# Fitting an antibody to HPr

A histidine marks this site on the bacterial phosphocarrier protein HPr, which uses it to relay a phosphoryl group during sugar uptake. Our binder is an antibody Fv.

Target: MPTHKAVVTASVGLHARPAAVFVRAVTDTGLPVTIAKAGISGVDARSLLQVMAADFHHGCEVELGVNETALNGPASHQEAREALKDLAGLLESQGAP

Starting design: VH: QVQLQESGPGLVKPSETLSLTCTVSGFSISDDFWHWVRQAPGKGLEWLGVIIYNGETNYNTPFTSRLTISVDTSKNQFSLKLSSVTAADTAVYYCARTSFDDSTHWGQGTLVTVSS VL: EIVLTQSPDFQSVTPKEKVTITCRASQSVDKDLHWYQQKPDQSPKLLIKHASELVSGIPSRFSGSGSGTDFTLTINSLEAEDAATYYCQQWKKAKATFGQGTKLEIK

Backbone model:
């Protein structure tokens, strides 16, 4: 199962506009991306309301993933890894001046 | 200018379904958050739920079994259905918009009375 | 569920006085706390968003402060038209909630 760690850098956390921007980027991948933090099962990162409800606060360490059942062969796994890396970069850029 | 207008029957019989529509003008319903809020006579504001353009919803816990909120982006409308109503559901019903910067716009409200 | 508790429930106040209304959240909402004014037979009107951000067009005598669980709405030099019911509201998580309201009357 492809995964990638990231830190939520938006000062408000994944709420409001930072959450909307992230969820749109996830939707644009066409992949069933999940987002999780310690002690919580993965939340559907395509759902703006679920992402906001999970309370991914500023500084929160998260794990992005794509379920193996959505993937077919080595090329799709590589596509997923690159998509997750890009999404992690997005989360880590939302706190930059 | 964003404007929201509630419409629907002002009188509903007990045990039936309350049905309201909010018509949005001056802005596309494809963005932002669309809420239903109610206020029983002489009481405080009670949040019922929210919907976004793709049909995703969150409902206030007491209403999860009776409430359905839906959206029709082609008509720029969103709707409320509350089933099995009683006199306790008599209230002014507001539709409201929350933008991503937490600015809001409210409809003028419509009174719905639940009576035989 | 995040419960918002306002204090006082009711206050009778003299024009030109300073009025303070409090809102306490049952768990942290950071700065995602908003204040509304509602006059009789009118829709709620947003005064303050994000705890302290005055909404465009709202008189400067209104201000807000706080973060986390404890929040204050202040009306500096009360005007007669400020007689209304005031609500705090949060939407930090999945479900929005309102405080029970604070009714201000003049006299």
């Amino acid at each position: 199962m492809p995964t990638h760690k990231a830190v939520v850098t938006a000062s408000v956390g994944l709420h409001a506009r930072p959450a909307a921007v992230f969820v749109r980027a996830v939707t644009d991948t066409g992949l069933p991306v999940t987002i999780a933090k310690a002690g919580i099962s993965g939340v559907d990162a395509r759902s703006l309301l679920q992402v906001m409800a999970a309370d991914f606060h500023h500084g929160c360490e998260v794990e992005l993933g794509v379920n193996e059942t959505a993937l077919n062969g080595p090329a799709s796994h590589q596509e997923a890894r690159e998509a997750l890396k890009d999404l992690a970069g997005l989360l880590e850029s939302q706190g930059a001046p | 200018q964003v404007q929201l207008q509630e419409s629907g029957p002002g009188l509903v019989k007990p045990s039936e379904t309350l049905s309201l529509t909010c018509t949005v003008s001056g802005f596309s319903i494809s963005d932002d958050f669309w809420h239903w809020v109610r206020q029983a006579p002489g009481k405080g504001l009670e949040w019922l739920g929210v919907i976004i353009y793709n049909g995703e919803t969150n409902y206030n816990t007491p209403f999860t079994s009776r409430l359905t909120i839906s959206v029709d982006t082609s008509k720029n409308q969103f709707s409320l259905k509350l089933s099995s109503v009683t006199a306790a559901d008599t209230a002014v019903y507001y539709c409201a918009r929350t933008s991503f910067d937490d600015s809001t716009h409210w409809g003028q409200g419509t009174l719905v009375t639940v009576s035989s | 569920e995040i419960v918002l508790t306002q204090s006082p429930d009711f206050q009778s106040v003299t024009p030109k006085e300073k009025v303070t209304i409090t809102c306490r959240a049952s768990q942290s909402v950071d700065k995602d706390l908003h204040w509304y004014q509602q006059k009789p037979d009118q829709s709620p009107k947003l005064l303050i968003k994000h705890a302290s951000e005055l909404v465009s067009g709202i008189p400067s005598r209104f201000s807000g402060s706080g973060s986390g669980t404890d929040f204050t709405l202040t009306i500096n030099s009360l005007e007669a038209e400020d007689a209304a019911t005031y609500y705090c509201q949060q939407w930090k998580k999945a479900k929005a909630t309102f405080g029970q309201g604070t009714k201000l009357e003049i006299k």

Every structure and binding effect here comes from computation, not measurement. Binder residues are labelled heavy or light and numbered sequentially along each chain, rather than by an antibody scheme.

The histidine is target H15. At the start, heavy F33, I52 and N58 and light W91 cover a hydrophobic patch formed by target L48, L49 and M52. Heavy E56 hydrogen-bonds to target S47, heavy F100 lies against target R17, and light K92 pairs with target D55. Each trial mutates the baseline, the best design so far.

1. Q: True or false: heavy T57I changes binding very little. A: False; predicted binding deteriorates. This CDR-H2 threonine only grazes target L49, yet with isoleucine the model finds no convincing complex. So slight a contact does not explain the loss.

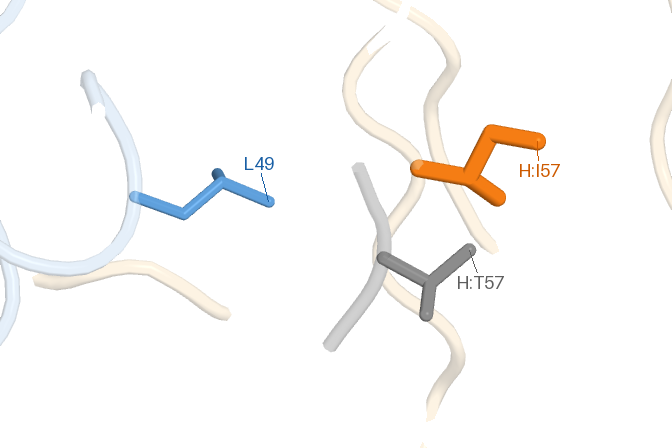
Heavy T57I beside target L49, with the old side chain gray, the new one orange and target residues blue. Only one of the repeated predictions is pictured each time, with dashes for its possible hydrogen bonds; the text goes by what most predictions agree on, which may be fewer bonds.

2. Q: Would heavy F33Y with heavy D101Y strengthen the grip? A: No, predicted binding stays roughly where it was. Heavy F33, in CDR-H1, touches target L48, L49 and M52. In a shifted pose, tyrosine leaves L48 but hydrogen-bonds to the backbone of target M52 and A53, while heavy Y101 brushes target V12. New packing appears elsewhere and light K92 loses its salt bridge, so gains and losses may cancel. The baseline stands.

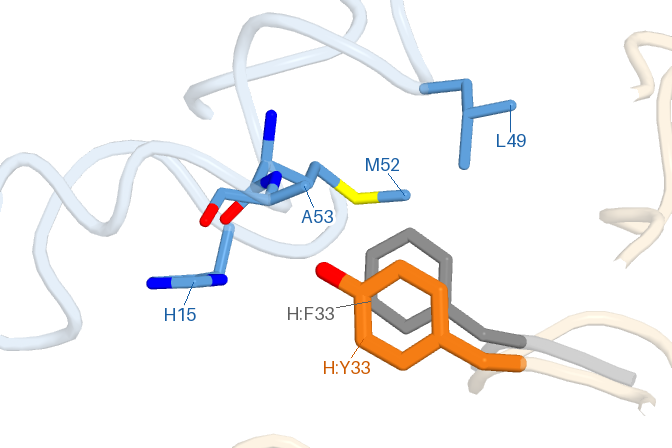
Heavy F33Y with target H15, L49, M52 and A53, the old binder overlaid on the new pose.

3. Q: Do heavy I52T and F100L make a better binder? A: No, a worse one, by prediction. Both original side chains touch target L48, and the variant cannot be placed reliably. Shrinking both may remove hydrophobic cover, but this pair alone cannot tell us which matters.

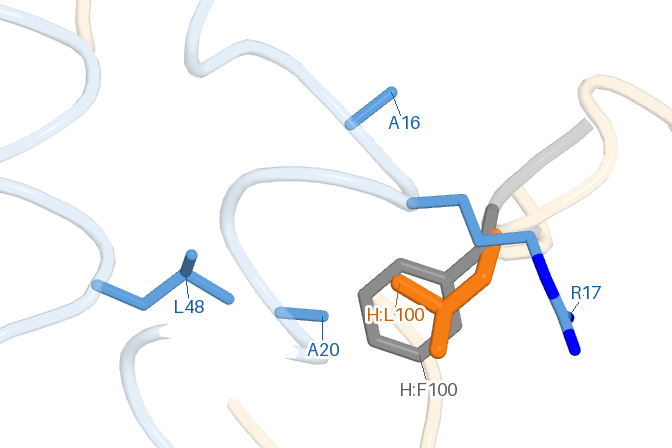
Heavy F100L with target A16, R17, A20 and L48.

4. Q: Would heavy F100L alone outcompete the baseline? A: Yes, it is predicted to, and it becomes the baseline. In CDR-H3, phenylalanine touches target A16, R17, A20 and L48. Leucine keeps R17 and A20 and adds a hydrogen bond between its backbone and that of R17, although heavy E56 loses one to the target L48 backbone. Leucine may suit this helix better, which casts suspicion on heavy I52T in trial 3.

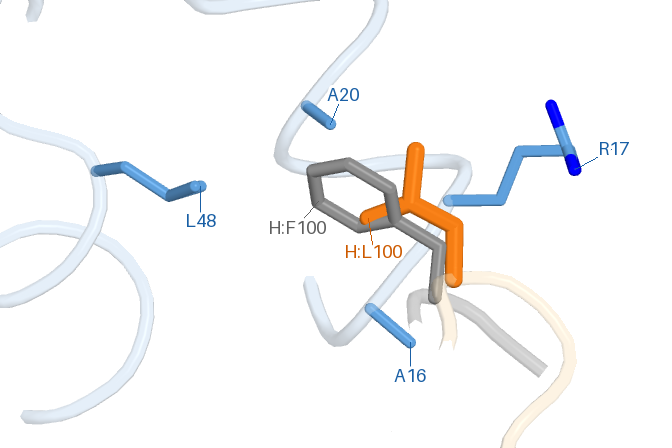
Heavy F100L beside target A16, R17, A20 and L48.

5. Q: Is heavy F33S with heavy N58F worth pursuing? A: No, predicted binding is far worse. Heavy F33 spans the hydrophobic patch and heavy N58 meets target L49; without them, no dependable pose emerges. Serine may uncover the patch, or the new phenylalanine may crowd it.

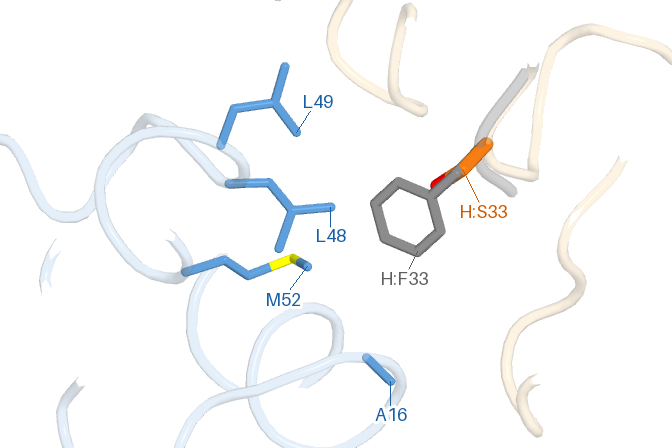
Heavy F33S, overlaid on the earlier pose, with target A16, L48, L49 and M52.

6. Q: True or false: heavy L100Y changes binding very little. A: True, as modelled, so leucine stays. Tyrosine still rests against target R17 and A20 but lacks the backbone hydrogen bond. Neither that bond nor smaller size, then, fully explains leucine's advantage over phenylalanine.

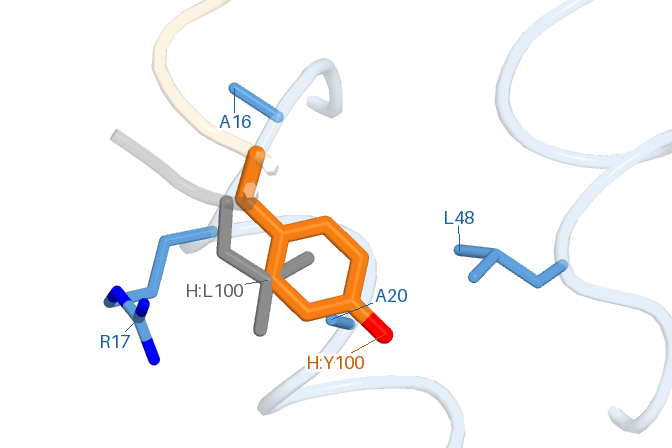
Heavy L100Y with target A16, R17, A20 and L48.

7. Q: Would heavy L100I with light K92L strengthen the grip? A: No, the predicted grip weakens sharply. The baseline holds target R17 through heavy L100 and target D55 through light K92; the variant's placement is uncertain. Removing the lysine rules out its salt bridge, and isoleucine's branch near the backbone may strain CDR-H3. Either could be responsible.

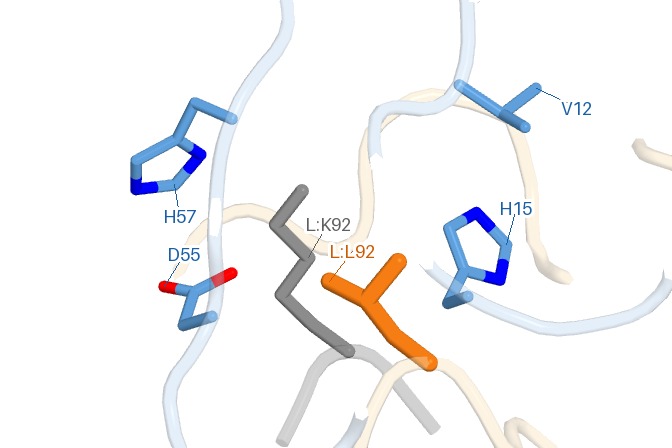
Light K92L with target V12, H15, D55 and H57.

8. Q: Do heavy I29L and S103N make a better binder? A: Yes, a far better one by prediction, and both enter the baseline. Neither position, in CDR-H1 and CDR-H3 respectively, holds a steady target contact before or after. Loop shape might be involved, but the contacts offer no explanation.

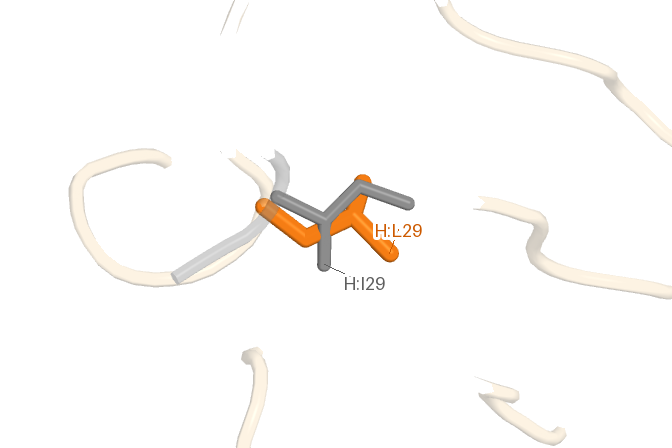
Heavy I29L, with no target residue near enough to draw.

9. Q: Would heavy E56I with heavy D102Y outcompete the baseline? A: No, it is expected to lose badly. Heavy E56, in CDR-H2, hydrogen-bonds to target S47 and leans on L49, while heavy D102 skims target H15 and A16. No credible complex emerges for the variant. Isoleucine cannot supply that bond, though the bulky tyrosine may also interfere.

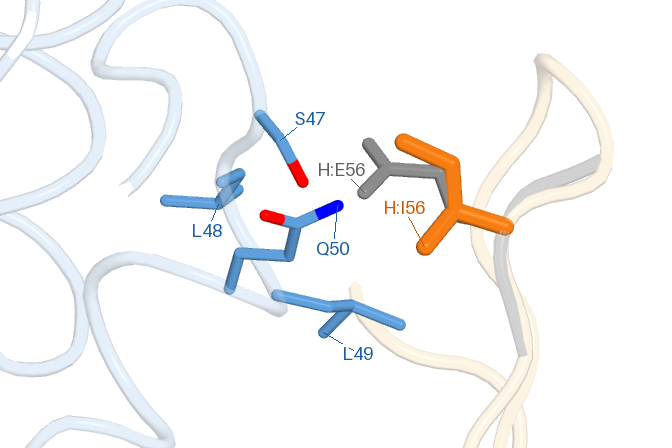
Heavy E56I, overlaid on the earlier pose, with target S47, L48, L49 and Q50.

10. Q: Is heavy D101I worth pursuing? A: No, computed binding is far worse. In this baseline, the CDR-H3 aspartate forms a salt bridge with target R17, which isoleucine scarcely reaches. Heavy I52 and light K92 also lose some packing. The arginine appears to need a negatively charged partner.

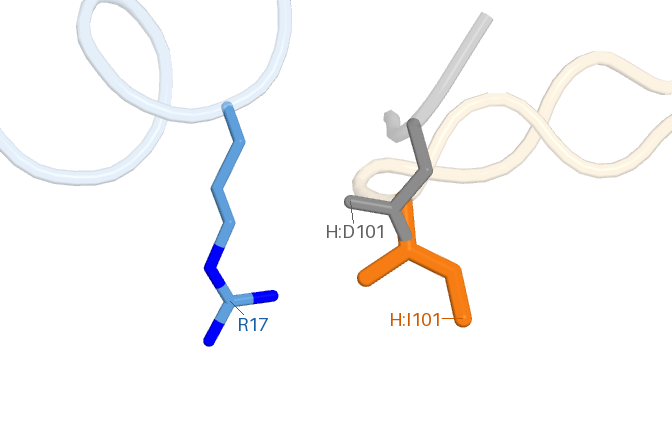
Heavy D101I with target R17.

11. Q: True or false: heavy E56S changes binding very little. A: False; predicted binding falls steeply, leaving no trustworthy pose. Serine can hydrogen-bond, but is probably too short to replace glutamate against target S47 and L49, and it lacks the charge. Here the loss belongs to this position alone.

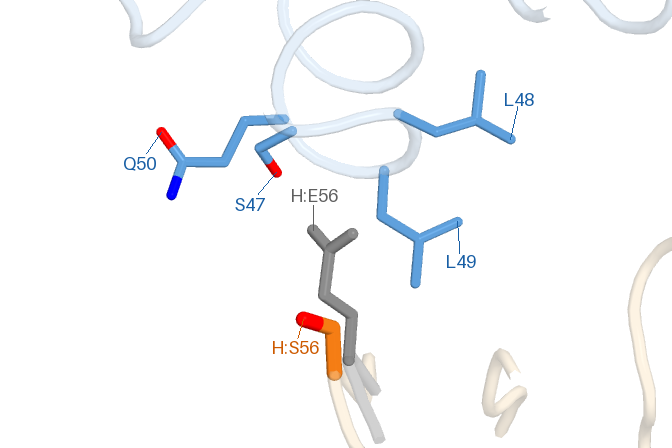
Heavy E56S, overlaid on the earlier pose, with target S47, L48, L49 and Q50.

12. Q: Would heavy I52Y with light W91H strengthen the grip? A: No, the modelled grip is much weaker. Heavy I52 touches both target L48 and L49, whereas tyrosine keeps only L48. In CDR-L3, light W91 meets target M52, whereas histidine holds no lasting contact. Thinner cover of the hydrophobic patch is the likely cost.

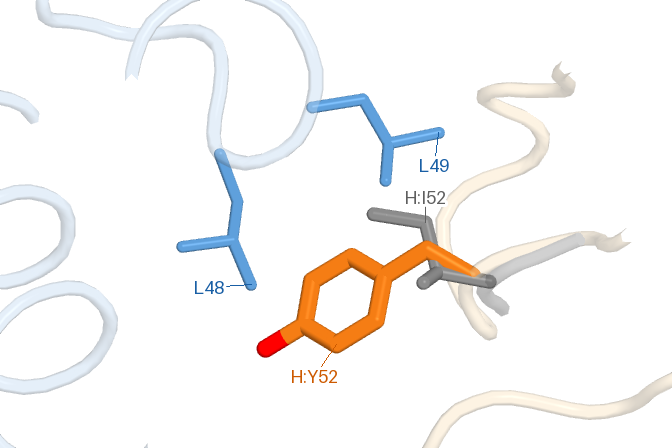
Heavy I52Y with target L48 and L49.

13. Q: Do heavy L100E and light K93Y make a better binder? A: No, a far worse one by prediction, with no reliable placement. Heavy L100 lies against target R17 and A20, while light K93 only brushes target M52, A53 and D55. Despite the nearby arginine, glutamate may be a poor fit where leucine and tyrosine pack, though the light mutation could contribute.

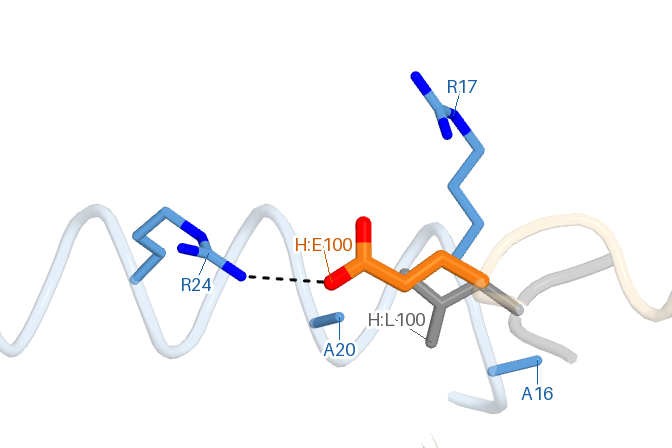
Heavy L100E with target A16, R17, A20 and R24.

14. Q: Would heavy I52L with light W91F outcompete the baseline? A: Plausibly not; the predictions look evenly matched, and neither mutation is kept. Leucine retains target L48 and L49, and phenylalanine retains target M52 while adding H15. Other light-chain contacts rearrange. Set beside trial 12, this suggests that both positions accept substitutes that preserve hydrophobic packing.

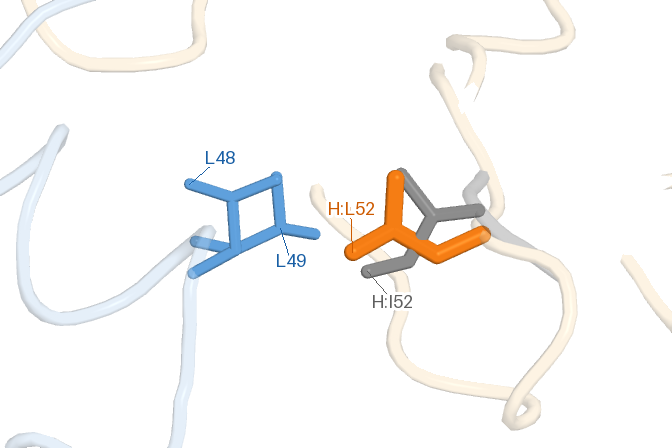
Heavy I52L with target L48 and L49.

15. Q: Is light D32E with light K92A worth pursuing? A: No, it is predicted to bind worse. Light D32 has no steady contact, while the longer glutamate touches and hydrogen-bonds to target H15. Alanine, however, gives up the salt bridge to target D55 and merely grazes M52, and heavy F33 leaves target A16. The lost charge pair probably outweighs the new bond.

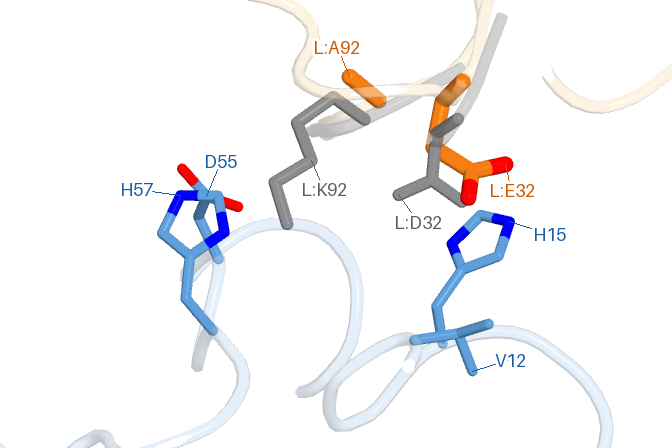
Light K92A and D32E with target V12, H15, D55 and H57.

16. Q: True or false: heavy E56V with light A94V changes binding very little. A: False; computed binding deteriorates greatly, and the pose is uncertain. Valine cannot reproduce glutamate's hydrogen bond to target S47. Light A94 only skims target A53, and the effect of enlarging it cannot be separated out.

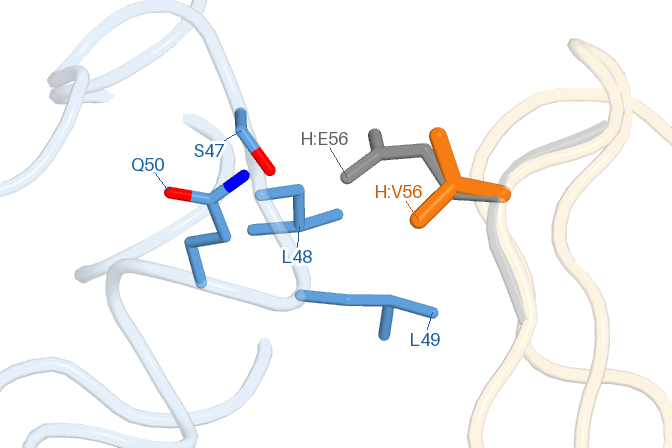
Heavy E56V, overlaid on the earlier pose, with target S47, L48, L49 and Q50.

17. Q: Would heavy E56Q with light K92N strengthen the grip? A: No, the predicted grip is far weaker, with no convincing complex. The partners of target S47 and D55 both become neutral amides. Polarity without charge seems insufficient at one or both positions, although asparagine also lacks lysine's reach.

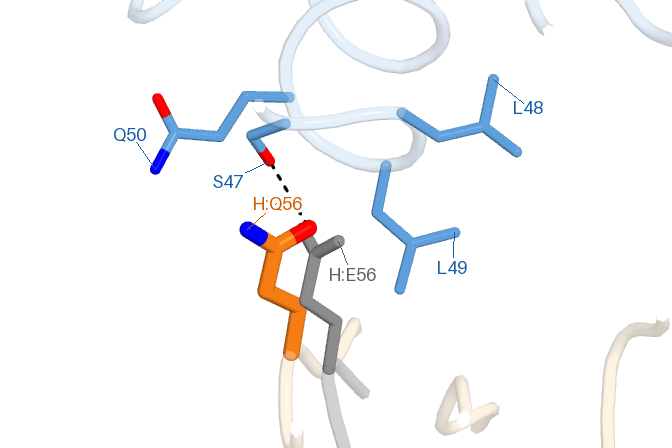
Heavy E56Q with target S47, L48, L49 and Q50.

18. Q: Do light D32K and S52D make a better binder? A: Yes, they are predicted to, and both are kept. In CDR-L1, where aspartate has no steady contact, lysine hydrogen-bonds to the target V12 backbone and lies against H15. Light position 52, in CDR-L2, has no steady contact either way. Light K93 gains packing against target A53, and light A94 against target L49 and M52, while light K92 loses some against target D55. Lysine's reach is a plausible explanation, but neither mutation is tested alone.

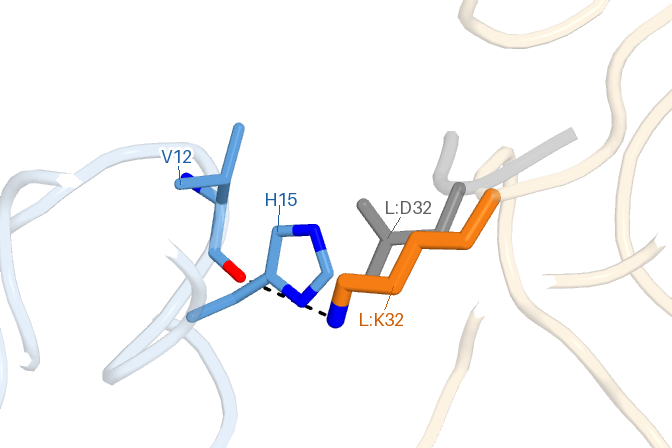
Light D32K with target V12 and H15.

The best design overall carries heavy I29L, F100L and S103N with light D32K and S52D. It is predicted to bind far better than the start, with a confidently modelled interface.

Final design: VH: QVQLQESGPGLVKPSETLSLTCTVSGFSLSDDFWHWVRQAPGKGLEWLGVIIYNGETNYNTPFTSRLTISVDTSKNQFSLKLSSVTAADTAVYYCARTSLDDNTHWGQGTLVTVSS VL: EIVLTQSPDFQSVTPKEKVTITCRASQSVDKKLHWYQQKPDQSPKLLIKHADELVSGIPSRFSGSGSGTDFTLTINSLEAEDAATYYCQQWKKAKATFGQGTKLEIK

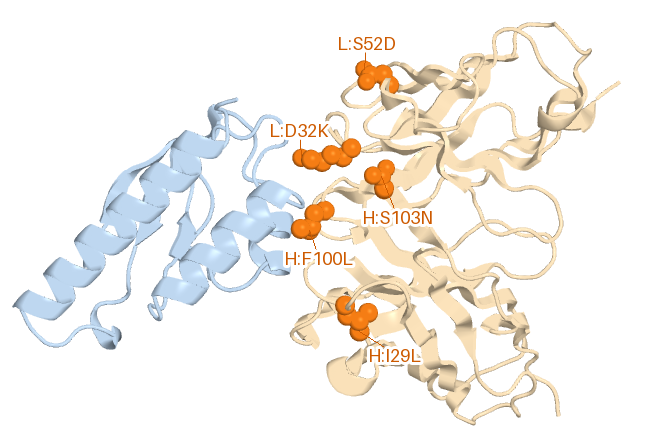
The whole final complex, target pale blue and binder pale orange, with side chains that differ from the start as orange spheres.

So what does HPr want from a binder? The predictions favor hydrophobic cover over target L48, L49 and M52: an aromatic ring at heavy 33, isoleucine or leucine at heavy 52, and tryptophan or phenylalanine at light 91. Against target R17 and A20, they favor leucine or tyrosine at heavy 100.

Around that core, they favor specific polar partners: heavy E56 for target S47, heavy D101 for target R17, and light K92 for target D55. Two sets of changes are supported only as pairs: light K32, which reaches target V12 and H15, with light D52, and heavy L29 with heavy N103, which have no steady contacts.

The predictions argue most directly against shortening heavy E56 or making heavy D101 hydrophobic. Paired mutations also caution against removing the charge of light K92 or putting smaller, polar side chains over the hydrophobic patch.